Redesigning a minibinder against Anopheles glutathione S-transferase 2

The target is glutathione S-transferase 2 from Anopheles.

Target sequence: MLDFYYLPGSAPCRAVQMVAEAVHVKLNLKYLDLMAGAHRSPQFTKLNPQRTIPTLVDGSLILSESRAALIYLCDQYGDEDNDWYPRDTIQRAIVNQRLFFDACVLYPRFADFYHPQVFGNAAPDGRKRLAFEKAVELLNIFLSEHEFVAGSKMTIADISLFATLATACTLGFILRPYVHVDRWYVTMVASCPGAQANVSGAKEFLTYK

Starting binder: MEDLELSEESREEFDDFVEEMIDFLERFIEVIEKRIENGGGIDPDEVREHLDAAFDYYDNQYDALMRRLRERDQ

Modelled complex:
């Protein structure tokens, strides 16, 4: 049984849940109320000094950083030859690059633009919107060459990005100008394990005001 | 008076939204059909999950659109 500290409205948490479903792993869900400060408790800080969710616990392993948890779930619980995180070094390098694109570019720009509006009642900042839109444009370029973000098969990179964009779409972001992202998003809704919980969980993000 | 009062511009955006959602659902159905053909059979509970995801996506997009249009027209 893997303990999983989470909130449904958190895109990184939903990505871990989708990958767990993809590799057929059951998570023991532990709701962590960030709005009440549960992540700052001495007990949680001892568990995860970053004070962040998701936090995954598997025996003696305590793992933060959602993208690391995605990798761990595939390598530890996925089939030897699974497509979610391929073992071929070139394919794996591309998947890693796309995961870091989400972690370092798409998700941070999403958060920079939307979090002040949702949590701080700030007006939309046009420069931050443009920065996020440029990240989505880069994603559109990646998807212009292949059906999925890292190639011909769905991988954990697609799942990570799908979670990020599910929240953005729920907040009103329009995918239509990005024709390859738009096509890909339909495929993810129709095919990704855990897609329903991802899309419906994104709505909970609006309740954290 | 009606609860929903939209300007001409907002009515056009709403109509565009309806067309976009119809197109989304048509493409979604095509993807599901391919999965059934390629997978040799998709579990009924899995089909239901993806149908629910599509409905939730539509609901979320509708809610976001209507919030924006009401703010602009009021």
């Amino acid at each position: 049984m893997l303990d999983f500290y989470y909130l449904p409205g958190s895109a990184p948490c939903r990505a871990v849940q989708m990958v767990a479903e993809a590799v057929h792993v059951k998570l023991n869900l532990k709701y962590l109320d960030l709005m009440a400060g549960a992540h700052r408790s001495p007990q949680f800080t001892k568990l995860n000094p970053q004070r962040t969710i998701p936090t995954l616990v598997d025996g003696s392993l305590i793992l933060s950083e959602s993208r690391a948890a995605l990798i761990y779930l595939c390598d530890q619980y996925g089939d030897e030859d699974n497509d979610w995180y391929p073992r071929d070094t070139i394919q794996r390098a591309i998947v890693n690059q796309r995961l870091f694109f989400d972690a370092c570019v798409l998700y941070p720009r999403f958060a920079d633009f939307y979090h002040p509006q949702v949590f701080g009642n700030a007006a939309p900042d046009g420069r931050k919107r443009l920065a996020f839109e440029k990240a989505v444009e880069l994603l559109n370029i990646f998807l212009s060459e292949h059906e999925f973000v890292a190639g011909s098969k769905m991988t954990i990179a697609d799942i990570s990005l799908f979670a990020t964009l599910a929240t953005a779409c729920t907040l009103g972001f329009i995918l239509r100008p990005y024709v390859h992202v738009d096509r890909w998003y339909v495929t993810m809704v129709a095919s990704c394990p855990g897609a329903q919980a991802n899309v419906s969980g994104a709505k909970e993000f609006l309740t954290y005001k | 008076m009606e609860d929903l009062e939209l300007s001409e511009e907002s009515r056009e955006e709403f109509d565009d939204f309806v067309e976009e959602m119809i197109d989304f659902l048509e493409r979604f159905i095509e993807v599901i059909e391919k999965r059934i053909e390629n997978g040799g059979g998709i579990d009924p509970d899995e089909v239901r999950e993806h149908l629910d995801a599509a409905f939730d996506y539509y609901d979320n997009q509708y809610d976001a659109l209507m919030r924006r249009l009401r703010e602009r027209d009021q």

Every structure and binding effect here is a computational call, made by modelling the interface rather than measuring it.

1. The first design is E20R/A64K, and the predicted result is a loss of binding relative to the starting binder, which remains the current lead. In the binder's first helix, E20 forms a salt bridge with target R176. Arginine puts a positive charge beside that same residue, although binder D16 picks up a bridge to it. In the second helix, K64 reaches target L171, where alanine only grazed the surface, while binder N60 loses its hydrogen bond to the target V199 backbone. Charge repulsion is a plausible cause, but the replacements are not tested separately.

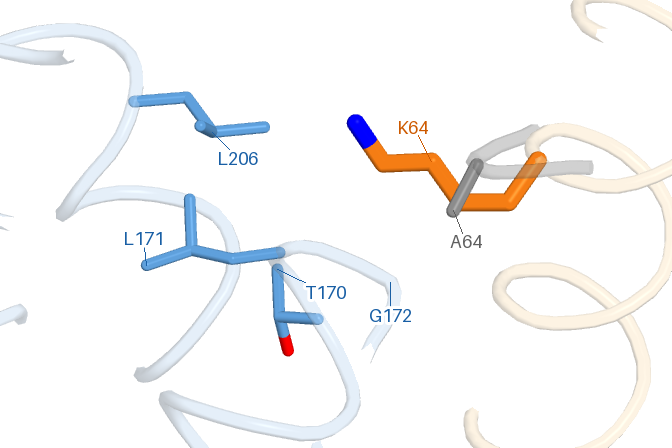
A64K near target T170, L171 and G172, with the old side chain in gray, the new one in orange and target residues in blue. Dashes in these pictures mark polar contacts in a single prediction; the discussion ignores those that don't recur across predictions.

2. The effect of V31P on predicted target engagement is a large reduction. V31, in the first helix, rests against target T187 and A190, and proline keeps only the A190 contact. Binder E20 also loses its salt bridge, and binder R35 loses its hold on target A190 and S191. Proline cannot donate a backbone hydrogen bond, so it probably distorts the helix, which would explain the losses on either side.

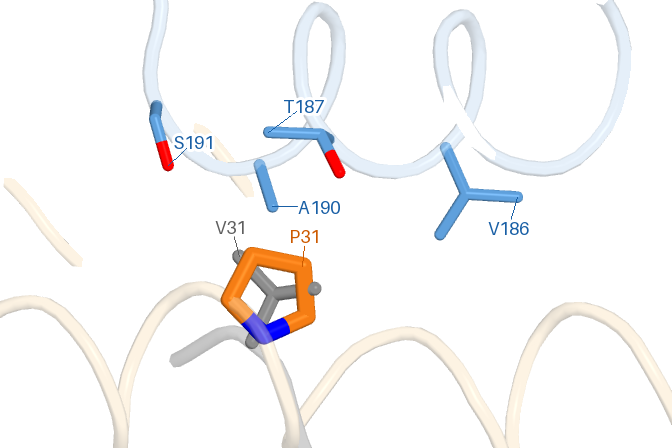
V31P beside target V186, T187, A190 and S191.

3. F24N/R35S, compared with the current lead, is predicted to reduce affinity sharply. Both positions are in the first helix: F24 covers the hydrophobic target residues V186 and V189, and R35 hydrogen-bonds to the target A190 backbone while leaning on S191. The variant cannot be placed reliably on the target, so its contacts are unknown. Small polar side chains would be expected to give up both the hydrophobic cover and the long reach, and either loss could be responsible.

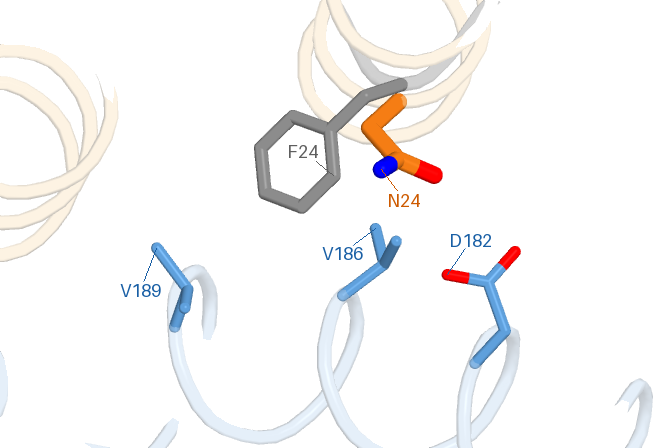
F24N, laid onto the earlier design's pose, with target D182, V186 and V189.

4. Judged against the current lead, R27Y confers greatly diminished binding in the model. R27, on the first helix, makes a salt bridge with target D182 and lies against V186. Tyrosine sits against target T187 and A190 instead, and the whole binder shifts. Binder V31 loses its contacts, and binder E20 ends up near the like-charged D182. That suggests the arginine's bridge helps hold the helix in register.

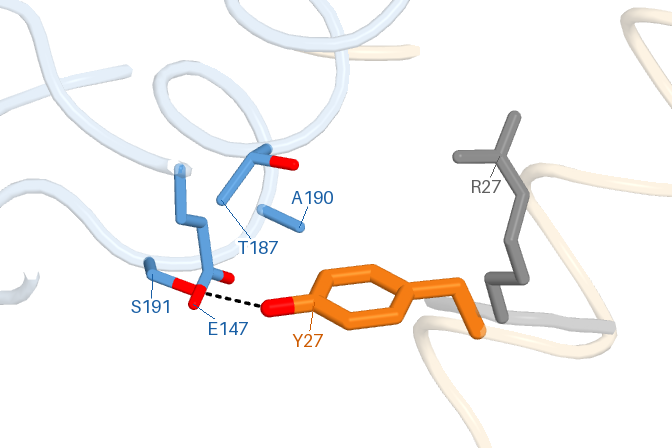
R27Y with target E147, T187, A190 and S191, the old binder laid onto the new pose.

5. For I32L, predicted binding comes out about level with the current lead, and the replacement is not kept. Either side chain at this first-helix position only brushes target A190. Binder N60 gains a contact with target K203, without evident benefit. Swapping similar hydrophobic residues at the edge of the interface seems to matter little.

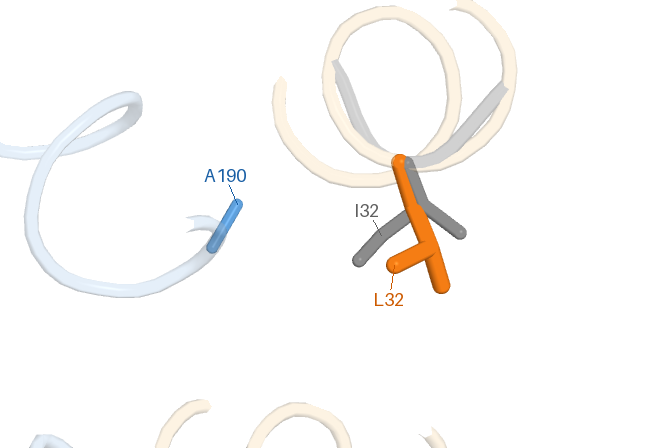
I32L next to target A190.

6. With E20Q/H50T, modelled target engagement falls far below that of the current lead. Q20 still touches target R176 but cannot form a salt bridge, and binder D23 supplies one instead. H50, in the second helix, hydrogen-bonds to the backbone of target V189 and A190 and nestles against A190, S191 and C192. Threonine retains only contact with A190, probably because it is too short to make those bonds. New bonding from binder R68 to the target G172 backbone does not rescue the design, and the loss cannot be assigned to either replacement alone.

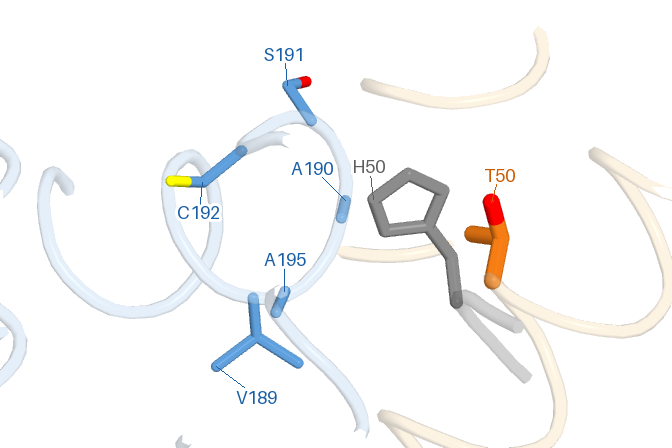
H50T among target V189, A190, S191, C192 and A195.

7. H50I is predicted to weaken affinity severely compared with the current lead. No dependable bound arrangement emerges, so there are no new contacts to inspect. This design does isolate position 50, however. Isoleucine's side chain cannot hydrogen-bond, and the likely lesson is that the exposed target backbone at V189 and A190 needs a polar partner.

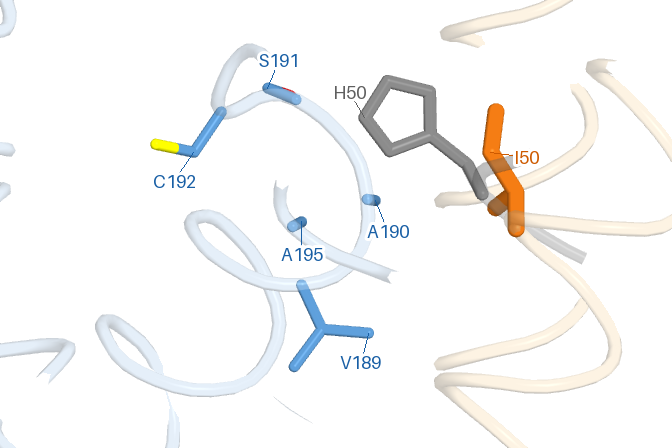
H50I with target V189, A190, S191, C192 and A195.

8. Judged against the current lead, E20D improves predicted binding, and it becomes the new lead. Aspartate keeps the contact and salt bridge with target R176, and binder D23 now bridges to that arginine too. The shorter side chain may draw R176 into a position where both acids can reach it. The gain comes even though binder R27 is now close to the like-charged R176.

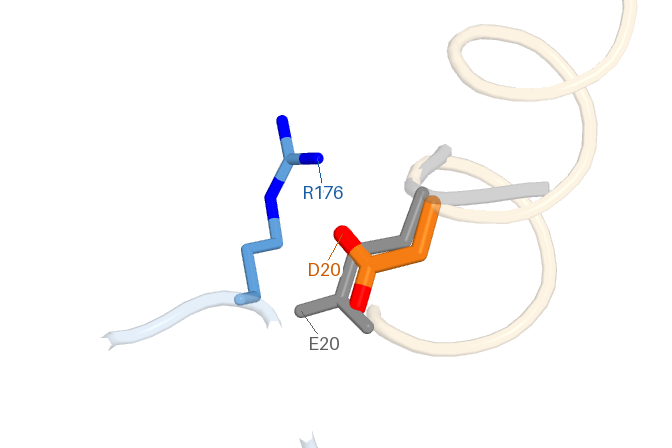
E20D beside target R176.

9. On the E20D background, H50N/Y57L gives a predicted loss of binding. Asparagine preserves the hydrogen bonds to the target V189 and A190 backbone but no longer touches S191 or C192. Further along the second helix, leucine meets target Y185, as tyrosine did. The drop is milder than in the earlier designs that altered H50, consistent with those bonds mattering. The remaining cost could come from losing either ring.

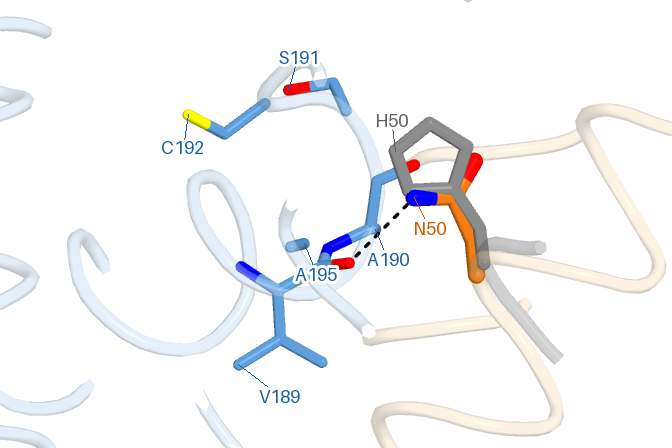
H50N with target V189, A190, S191, C192 and A195.

10. The predicted effect of R67E is reduced target engagement. In the current lead, R67, late in the second helix, hydrogen-bonds to the backbone of target T170. Glutamate makes no lasting contact, presumably because it is shorter and cannot donate to a backbone carbonyl. Binder Y57 gains contact with target C169, and the like-charge pairing of binder R27 with target R176 disappears, but these do not make up the difference.

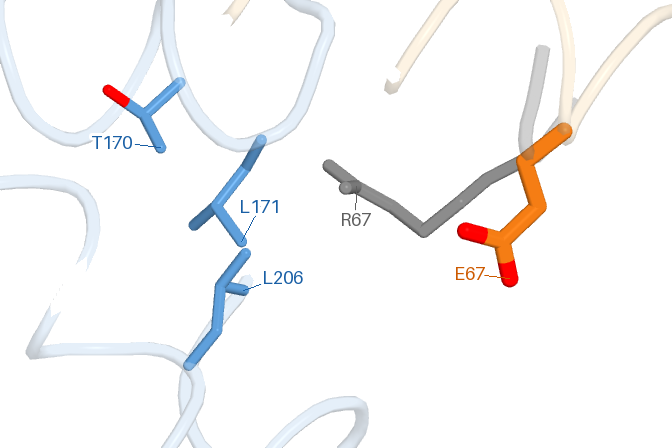
R67E near target T170, L171 and L206.

11. D52W/A64T is expected to leave affinity about where the current lead has it, and is not carried forward. Both sites are in the second helix. Tryptophan rests on target Q196 as aspartate did, finding no new partner for its bulk. Where A64 skimmed the target, threonine touches L171 and hydrogen-bonds to the T170 backbone, while binder R67 loses its own bond there. One donor may simply be standing in for another.

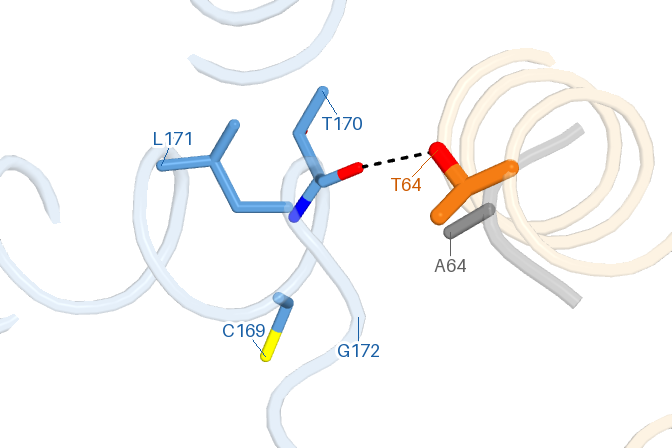
A64T with target C169, T170, L171 and G172.

12. Against the current lead, E49D confers essentially no change in computed binding, so it is set aside. E49, in the second helix, hydrogen-bonds to the target G194 backbone but also sits near the negative charge of target E21. Aspartate gives up both and only grazes target Q196. The lost bond and the relieved repulsion may cancel, or both may be minor.

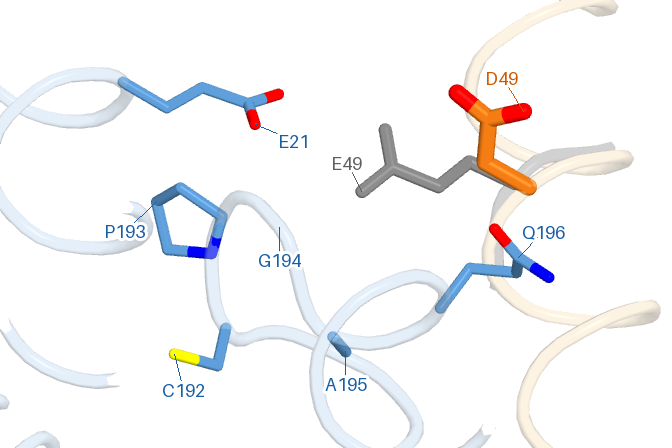
E49D near target E21, G194, A195 and Q196.

13. For F28V/D43T, the predicted result is a gain in binding, and this design takes over as the current lead. In the first helix, F28 touches target V189 and A190, whereas valine touches only A190. Meanwhile binder F24 gains contact with target Y185, and binder Y57 with target C169, so the smaller residue may let its neighbours settle closer. Position 43 lies in a loop and has no steady contact before or after, but its contribution cannot be excluded because the replacements arrive together.

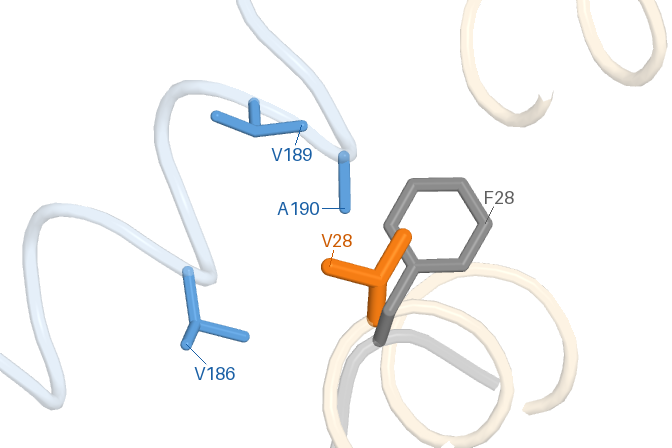
F28V beside target V186, V189 and A190.

14. With E46D, modelled target engagement is comparable to the current lead, which stays unchanged. Neither acid at this second-helix position holds a contact with the target. Binder E49 regains its bond to the target G194 backbone, which had lapsed in the lead, again suggesting that this bond counts for little.

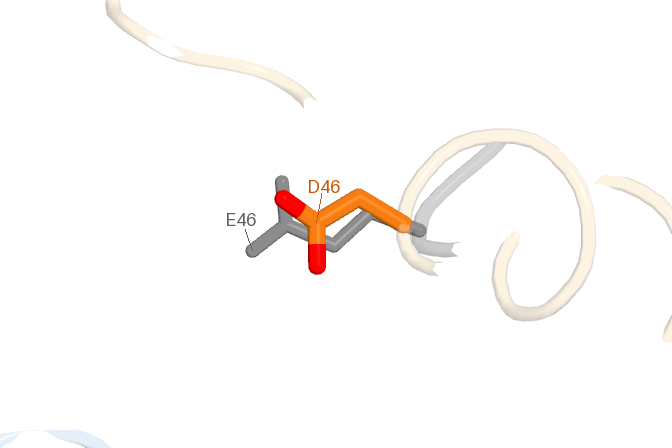
E46D, with no target residue close enough to be drawn.

15. V28R/E49N is predicted to lower affinity drastically, and the current lead stands. Beforehand, V28 sits against target A190 and binder E49 has only a glancing contact with target Q196. The variant yields no trustworthy placement. A long, charged arginine in a snug hydrophobic spot is the likelier culprit, given that E49D was tolerated, though neither replacement is tested alone.

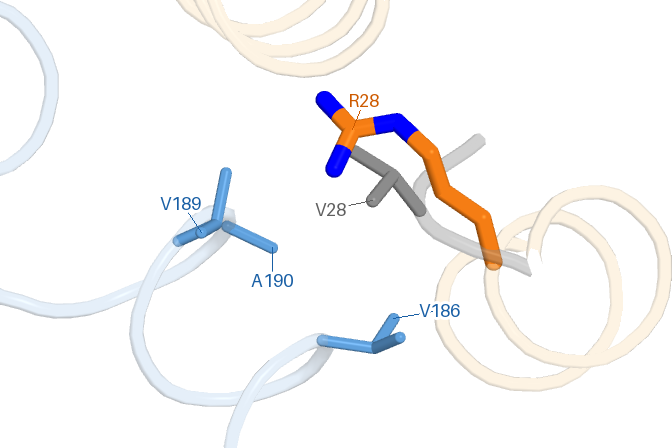
V28R with target V186, V189 and A190.

The best design overall is E20D/F28V/D43T, from design 13. It has a confidently modelled interface and is predicted to bind far better than the starting binder.

Final binder: MEDLELSEESREEFDDFVEDMIDFLERVIEVIEKRIENGGGITPDEVREHLDAAFDYYDNQYDALMRRLRERDQ

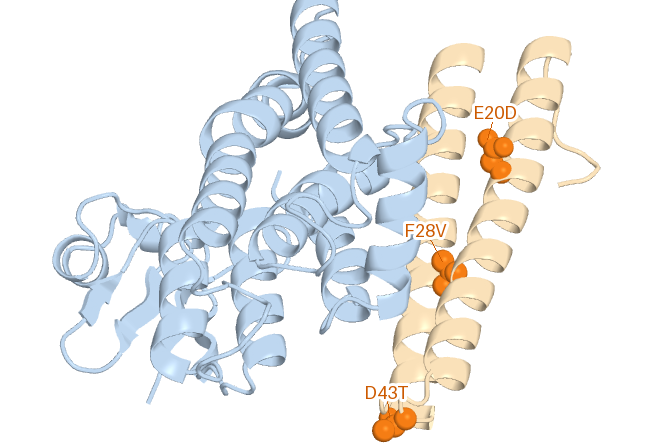
The final complex, with the target in pale blue, the binder in pale orange and side chains that differ from the start as orange spheres.

For this target, the predictions favor hydrophobic cover over its Y185, V186, V189 and A190, supplied by binder F24, V28, V31 and Y57. Around that patch they favor complementary charges: binder D20 and D23 for target R176, and binder R27 for target D182. They also favor side chains that can hydrogen-bond to exposed target backbone, especially binder H50 at V189 and A190, along with R35 at A190 and R67 at T170. Binder D56, N60 and D63 add polar contacts to target Q196, T170 and K203, though they are never varied.

Conservative swaps at binder positions 32, 46 and 49 make little predicted difference. The models argue against proline at 31, tyrosine at 27, a purely hydrophobic residue at 50 and an acid at 67. On the weaker evidence of paired replacements, they also discourage positive charge at 20 or 28 and small polar residues at 24 and 35.